The target is a DUF2188 domain-containing protein from Arthrobacter, possibly just one domain of it.

Target sequence: MAQTNVETFYEDMLWKTRREGSAQSIVVSTKRSEALKAGRLCAVRDCVDHVIRDMDGRFLYQNSYRDLPETY

The starting design is a 76-residue minibinder with three helices: LSPEEKAEAIAIMNEVMRLQDENLENKEEIQRREPGDPRARELERRIRENKARVRELLREAVSRGFIEEILKHFLQ

Folding the sequences together gives this model.
């Protein structure tokens, strides 16, 4: 079963990374680069998309890892 | 993995991150420009080129068994 995407977004003056739809964040940081790095690596690990939103909450960019082969 | 292979795995992921960070900047610049701006069209082409390169690098990392080392190194 496919896992949910990972998203990086801005909220309450902090950059956050979470599973889409989750109430809890995986990473919270003042630095976008740290939240982005965590989101990128989680998405690679799980072969899902990493969705990136701007400071206004609008969709900005997306990287997909869903076509990576499974590890054998 | 050998120490040399570990360094190579890290270098591959650093290049992936560099290209993706460049593309994020490219998307931000595109958003500041008017529709049809030739510079925005050039940046869209660069985004496609960089995505293709990222895909190549990640498939290389998978095929050489580097993903576990990348995750261990960067998610520590």
């Amino acid at each position: 079963m496919a896992q949910t995407n990972v998203e990086t977004f801005y909220e309450d003056m902090l950059w956050k990374t979470r599973r889409e739809g989750s109430a809890q964040s995986i990473v919270v940081s003042t630095k976008r680069s740290e939240a982005l790095k965590a989101g990128r690596l989680c998405a690679v690990r799980d072969c899902v998309d990493h969705v990136i939103r701007d400071m206004d909450g609008r969709f900005l960019y997306q990287n997909s890892y869903r076509d990576l082969p499974e590890t054998y | 993995l050998s120490p040399e292979e570990k360094a190579e795995a890290i270098a591959i992921m650093n290049e992936v991150m560099r290209l993706q960070d460049e593309n994020l900047e490219n998307k931000e610049e595109i958003q500041r420009r008017e529709p049809g701006d030739p510079r925005a069209r050039e940046l869209e082409r660069r985004i496609r080129e960089n995505k293709a390169r990222v895909r190549e690098l990640l498939r290389e990392a998978v095929s050489r068994g580097f993903i576990e080392e990348i995750l261990k190194h960067f998610l520590q």

The target's site has a helical face rich in positive charge (Arg32, Lys37, Arg40, Arg45), interspersed with Leu36, Leu41 and Val44. Beside it lie strand residues Ile52, Leu60, Tyr61 and Asn63, and a loop running from Tyr65 to Tyr72. The binder's first helix spans the helical face and strands, its second meets Tyr61 and the loop, and its third rests on Leu41.

All structures and binding outcomes here are computed, not measured. Each variant is compared with the parent sequence, meaning the best design so far.

## Glutamine at 27, glutamate at 51

What is the net effect on binding of K27Q + K51E? A predicted gain. Gln27 lies against the target's Leu60 and Tyr61, as the lysine did, while Glu51 turns simple contact with Tyr61 into a hydrogen bond. That bond may help, as may shedding positive charge near an arginine-rich site. Both swaps are carried forward.

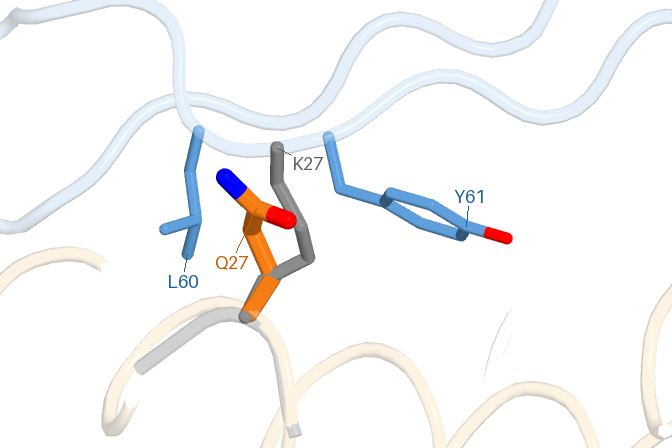
K27Q beside the target's Leu60 and Tyr61, with the old side chain gray, the new one orange and target residues blue. Each close-up shows one of several predicted models, with close polar atoms joined by dashes; only those that persist from model to model count as bonds in the text.

## Arginine at 20, lysine at 70

Would Q20R + I70K bind more weakly than the parent sequence, or more strongly? Far more weakly, the prediction says. Gln20 hydrogen-bonds to the target's Arg40 and Tyr65, and Ile70 grazes its Leu41. The variant has no reliable pose, so repulsion between the new Arg20 and Arg40 is only a guess.

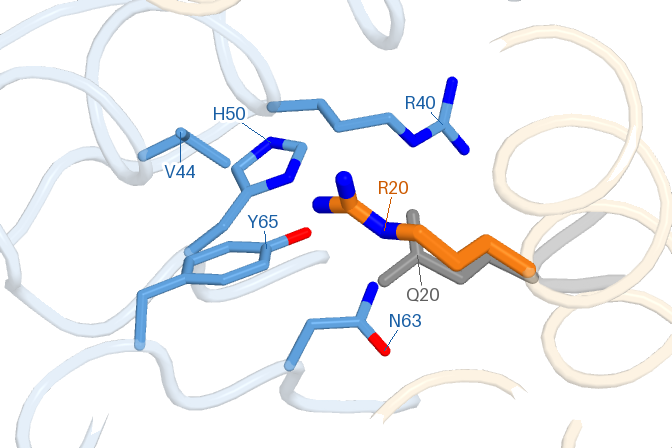
Q20R laid onto the earlier design's pose, near the target's Arg40, Asn63 and Tyr65.

## Tyrosine at 24, lysine at 28

I'm worried L24Y + E28K might wreck binding. Should I be? Yes, it is predicted to worsen greatly. Leu24 nestles among the target's Arg32, Leu36, Ile52 and Leu60, and tyrosine loses Leu36. Lys28 replaces a salt bridge to Arg32 with a like charge. The binder's Glu25 picks up that arginine, apparently without making up the loss.

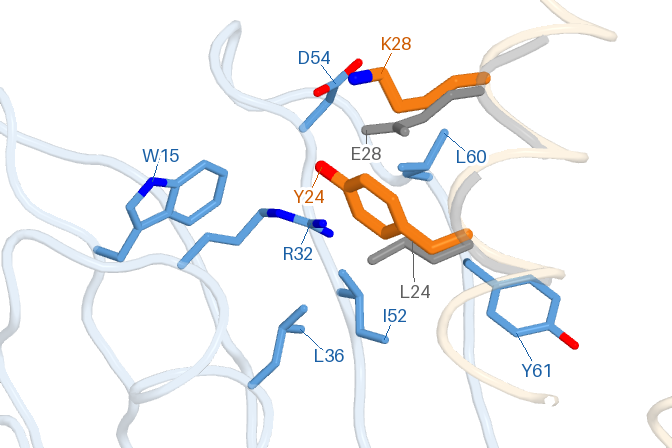
L24Y + E28K near the target's Arg32, Leu36, Ile52 and Leu60.

## Lysine at 17, alanine at 24

How would you describe the impact of M17K + L24A on binding? Strongly negative, in the model. Alanine gives up the leucine's hydrophobic contacts and only brushes the target's Arg32. Lys17 lies against the target's Arg40 as methionine did, but brings positive charge to it. Either could hurt.

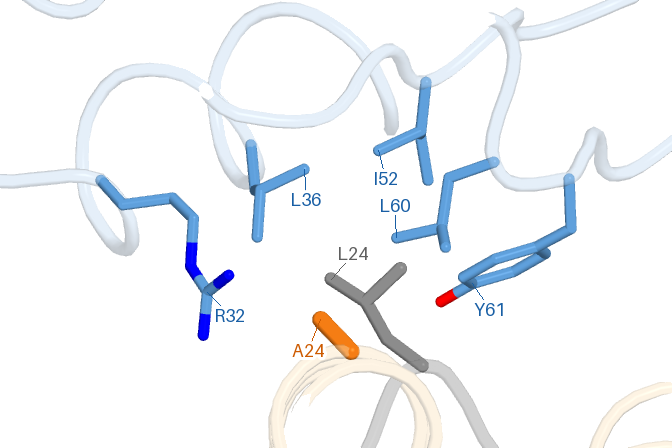
L24A facing the target's Arg32, Leu36, Ile52 and Leu60.

## Aspartate at 24, arginine at 62

I need a binder at least as good as the parent sequence. Does L24D + V62R clear that bar? No, it is predicted to fall far short. Asp24 trades hydrophobic packing for a salt bridge to the target's Arg40 and a hydrogen bond to Tyr61. Arg62 leaves the target's Thr71 for the backbone of Val44. The pose shifts, and the binder's Met13 and Met17 come off Arg40, so the new polar bonds seem a poor exchange.

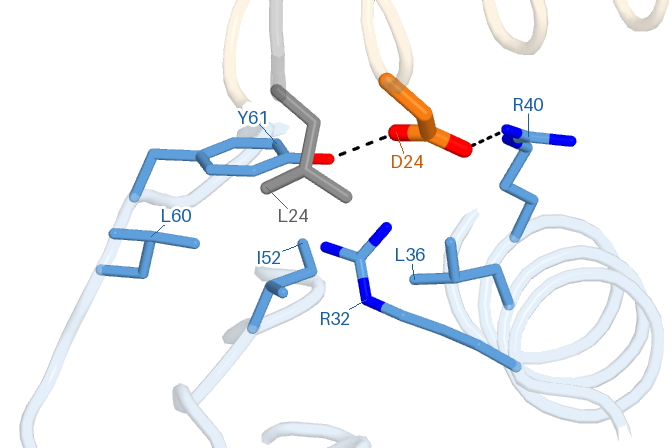
L24D among the target's Arg40, Ile52 and Tyr61.

## Tyrosine at 24, glutamine at 75

Can you tell me whether binding gets worse or better with L24Y + L75Q? Worse, by prediction. This time Tyr24 hydrogen-bonds to the target's Arg40 and Asn63 and touches Tyr61, but leaves Arg32 and Leu60. Gln75 still meets the target's Leu41, though a polar amide is probably a poorer partner for it than leucine.

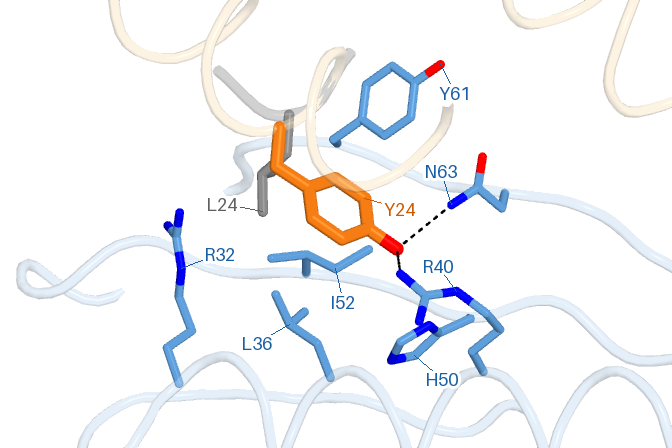
L24Y with the target's Leu36, Arg40, Ile52, Tyr61 and Asn63.

## Methionine at 24, isoleucine at 28

What does L24M + E28I do to binding overall? It brings a computed loss. Methionine keeps the target's Leu36 and Ile52 and adds Tyr61, but drops Arg32 and Leu60. Ile28 retains its contact with Leu60 yet cannot form a salt bridge to Arg32. The binder's Glu25 steps in again, seemingly to too little effect.

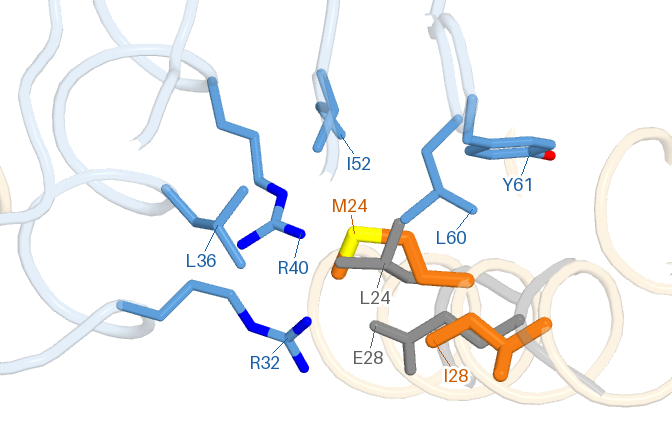
L24M + E28I near the target's Arg32, Leu36, Ile52 and Leu60.

## Phenylalanine at 24, asparagine at 28

Is L24F + E28N a weaker or a stronger binder than the parent sequence? Much weaker, as modelled. Phe24 loses the target's Leu36, hinting that a ring fits this spot awkwardly. The short, neutral Asn28 gives up the Arg32 salt bridge and scarcely reaches Leu60, although the binder's Gln31 now touches that leucine.

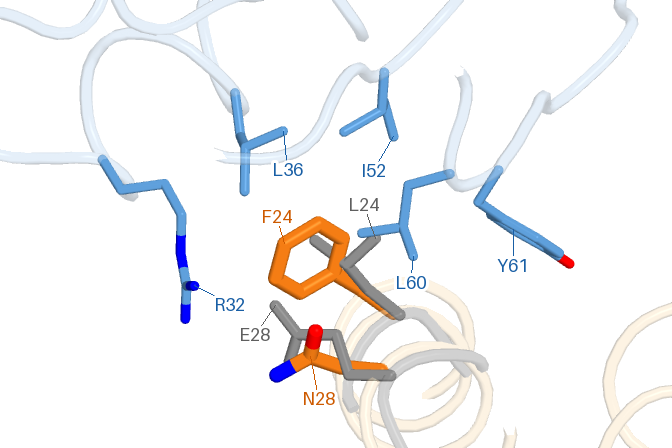
L24F + E28N beside the target's Arg32, Ile52 and Leu60.

## Arginine at 4, methionine at 75

Should I worry that E4R + L75M will spoil binding? No, it is predicted to enhance it. Position 4 has no lasting contact with the target before or after, and Met75 sits on the target's Leu41 just as leucine did. The contacts don't explain the gain. Both swaps join the parent sequence.

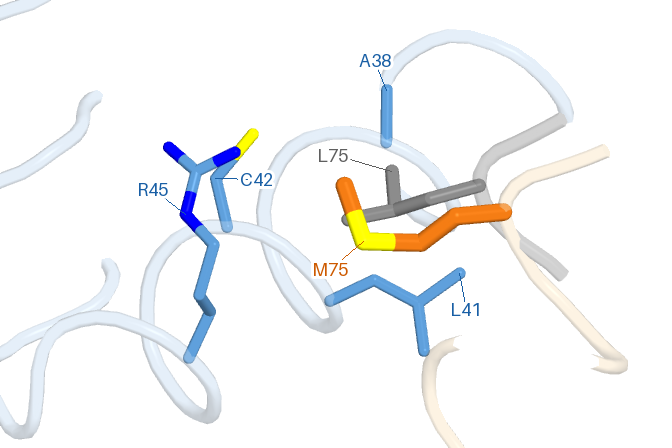
L75M near the target's Leu41 and Arg45.

## Alanines at 28 and 74

What impact does E28A + F74A have on binding? A large negative one is expected. Ala28 loses the salt bridge to the target's Arg32, which again pairs with the binder's Glu25, and hardly meets Leu60. Ala74 still touches the target's Leu41 but cannot reach Lys37 as the ring did. Both truncations plausibly contribute.

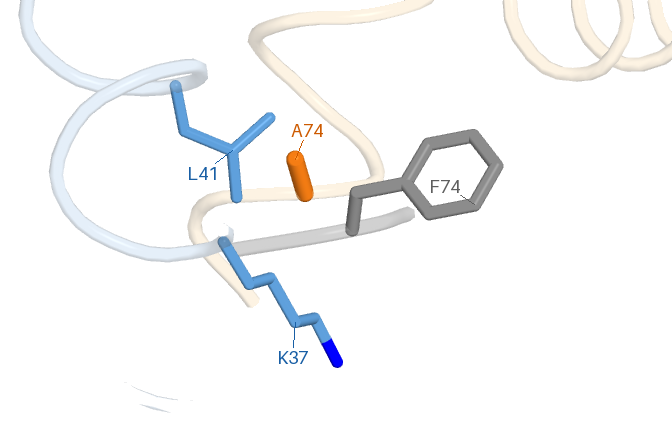
F74A opposite the target's Lys37 and Leu41.

## Methionine at 20, aspartate at 47

Does Q20M + I47D at least match the parent sequence? No, its predicted binding falls short. Met20 lies against the target's Arg40 and Asn63 without glutamine's hydrogen bonds, and Asp47 loses isoleucine's faint touch on Tyr61. Elsewhere, gains at the target's Leu41 and Val44 accompany losses at Lys37, Arg40 and Leu60, so the cause is hard to place.

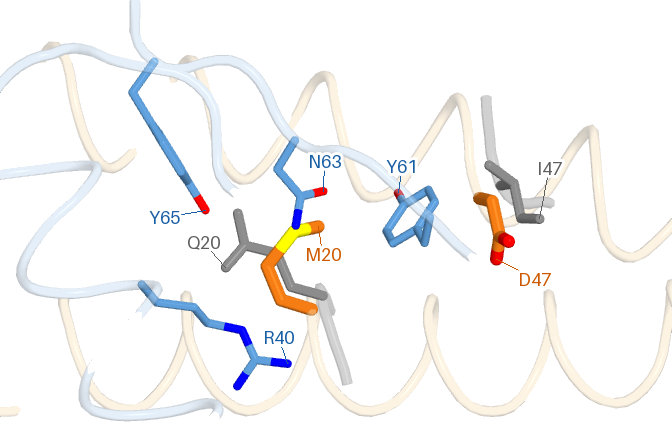
Q20M + I47D near the target's Arg40, Tyr61, Asn63 and Tyr65.

## Valine at 24, aspartate at 25

Does binding get worse or better with L24V + E25D? Better, according to the model. The smaller Val24 keeps only the target's Ile52. Asp25 forms a salt bridge to the target's Arg32, where Glu25 had no steady contact, and Glu28 keeps its own. The binder's Met17 gains the target's Lys37, while Met13 leaves Arg40. A second acid on Arg32 may explain the gain, though neither swap is tested alone. Both are kept.

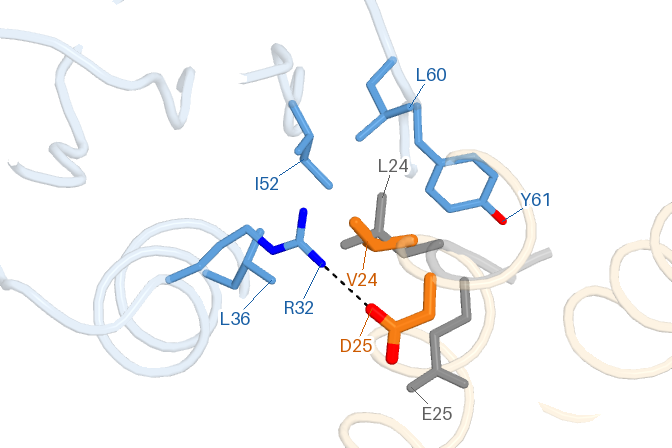
L24V + E25D beside the target's Arg32 and Ile52.

## Isoleucine at 62, tryptophan at 74

What is the net effect of V62I + F74W? A large loss in predicted binding. Ile62 extends valine's contact with the target's Pro69 to Leu68 and Thr71. Trp74 stays on the target's Leu41 but leaves Lys37 for Arg40 and Val44. Despite the wider contact, the extra bulk may disturb the fit.

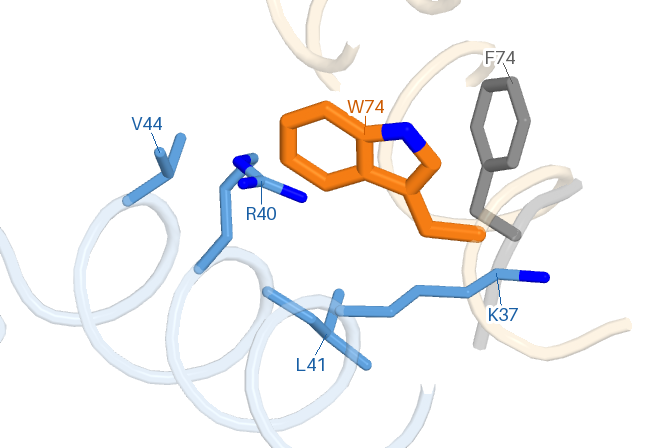
F74W among the target's Lys37, Arg40, Leu41 and Val44.

## Aspartate at 51, alanine at 67

Would E51D + I67A weaken binding or strengthen it? Weaken it greatly, the model predicts. Asp51 preserves the hydrogen bond to the target's Tyr61, and Ala67 touches Tyr72 where isoleucine met Thr71. The binder's Val24 loses the target's Ile52, while Met13 regains Arg40. Shorter side chains may seat the binder differently, but these contacts don't fully explain the drop.

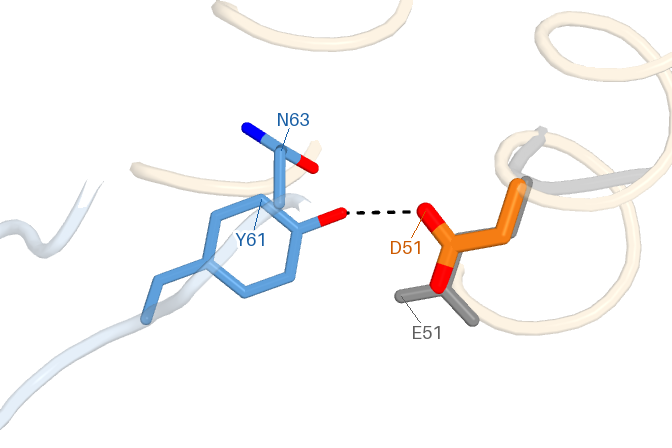
E51D beside the target's Tyr61 and Asn63.

## Glutamate at 21, lysine at 68

Could D21E + E68K damage binding? Yes, it is predicted to suffer. Asp21 forms a salt bridge to the target's Arg40, whereas the longer Glu21 lies against Leu36 instead. Position 68 only skims the target's Tyr72 with either charge. The lost bridge is the more visible suspect.

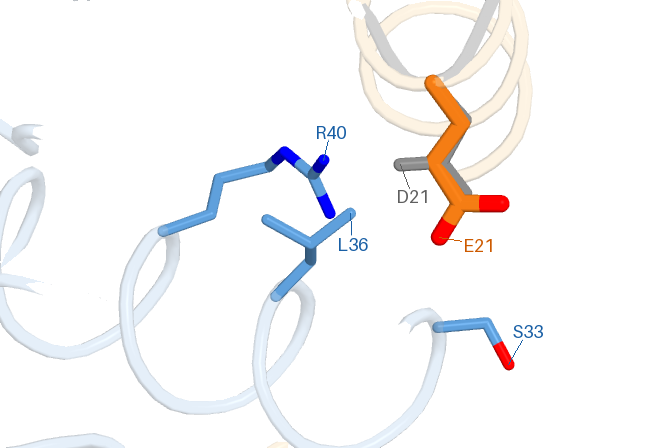
D21E near the target's Ser33, Leu36 and Arg40.

## Leucine at 20, valine at 23

How would you describe the impact of Q20L + N23V? Negligible, as computed, so the parent sequence stays. Leu20 loses the target's Tyr65 and Asn63 but rests on Arg40 and hydrogen-bonds to it through the backbone. Val23 keeps touching the target's Tyr61 without asparagine's hydrogen bond. Those side-chain bonds appear replaceable, perhaps by hydrophobic contact.

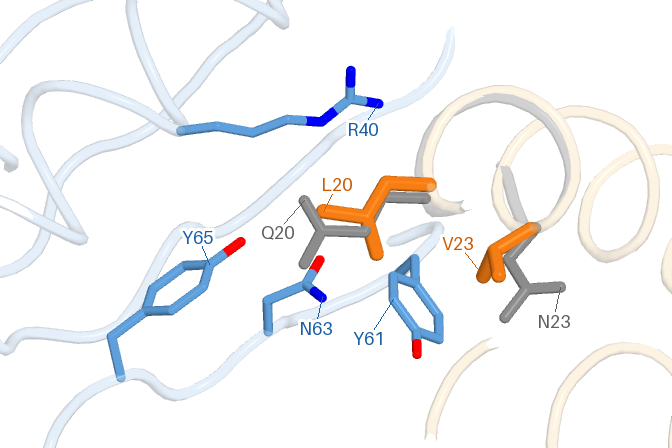
Q20L + N23V with the target's Arg40, Tyr61, Asn63 and Tyr65.

## Lysine at 27, leucine at 75

Is Q27K + M75L at least as good as the parent sequence? Yes, predicted binding roughly matches, and the parent sequence is retained. Both swaps restore starting residues. Lys27 adds the target's Tyr61 to glutamine's Leu60 contact, and Leu75 stays on Leu41. This hints that the earlier gains owed more to K51E and E4R, though opposing effects could cancel here.

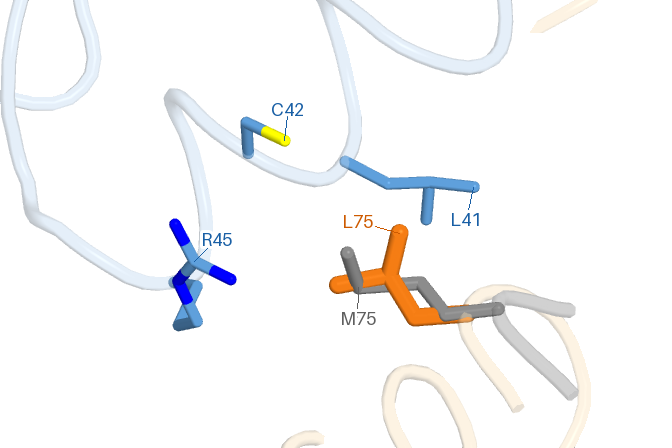
M75L beside the target's Leu41 and Arg45.

## Alanine at 24, methionine at 71

Can you say whether V24A + L71M makes binding worse or better? Worse, the prediction indicates. Ala24 loses the target's Ile52 and only grazes Arg32 and Leu60. Met71 keeps leucine's contacts with the target's Leu41 and Arg45 and adds Val44. Both variants with Ala24 lose ground, suggesting it is too small.

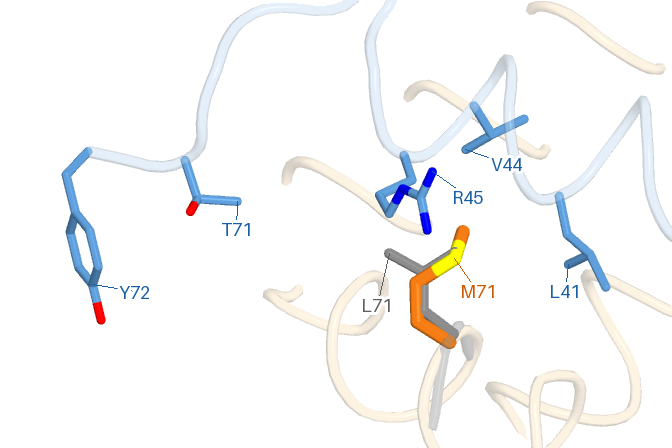
L71M against the target's Leu41, Val44 and Arg45.

## Glutamate at 21, leucine at 70

What is the net result of D21E + I70L? A steep fall in predicted binding. Glu21 abandons the target's Arg40 for a salt bridge to Arg32 and a hydrogen bond to the backbone of Ser33. Leu70 sits more fully on the target's Leu41 than isoleucine did. The pose shifts, pulling the binder's Met17 off Arg40 and Gln20 off Asn63 and Tyr65. Both Glu21 variants lose the Arg40 bridge, so aspartate's shorter reach probably matters.

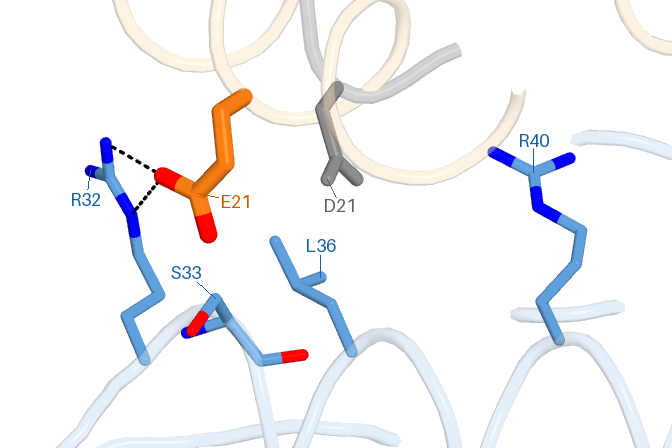
D21E with the target's Arg32, Ser33 and Arg40.

## What the target wants

The best design overall carries E4R + L24V + E25D + K27Q + K51E + L75M. Its modelled interface is confident, and its predicted binding is far better than the starting design's.

Final sequence: LSPREKAEAIAIMNEVMRLQDENVDNQEEIQRREPGDPRARELERRIRENEARVRELLREAVSRGFIEEILKHFMQ

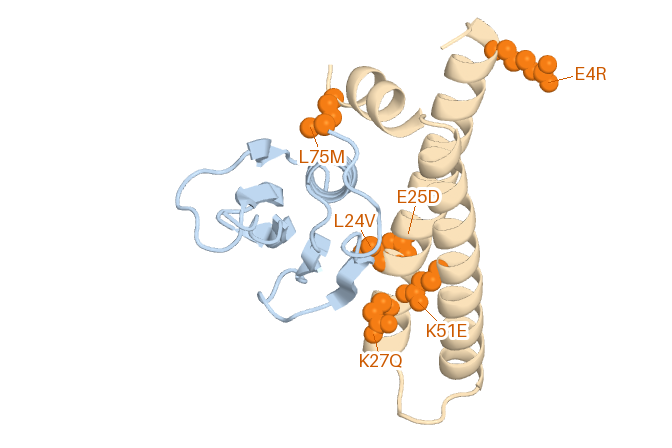
The final complex, with the target pale blue, the binder pale orange and side chains that differ from the start as orange spheres.

Because every variant pairs two swaps, lessons about single positions are inferences. The predictions favor well-placed acids on the first helix: Asp21 for the target's Arg40, and Asp25 with Glu28 for its Arg32. Every variant that replaces Glu28 fares worse. Position 24 suits a medium, branched hydrophobic residue, valine or leucine, against the target's Ile52. Met17 covers the target's Lys37 and Arg40, while positions 20 and 23 accept either glutamine with asparagine or leucine with valine.

On the other helices, the predictions favor Glu51 for the target's Tyr61, Val62 and Ile67 against its loop, and a hydrophobic cover for its Leu41 made of Leu71, Phe74 and methionine or leucine at 75.

They argue against positive charge at 17, 20 or 28, lengthening Asp21, putting rings, methionine, aspartate or alanine at 24, and shrinking or enlarging Phe74. Extra contacts that displace the binder's pose also go with weaker predicted binding.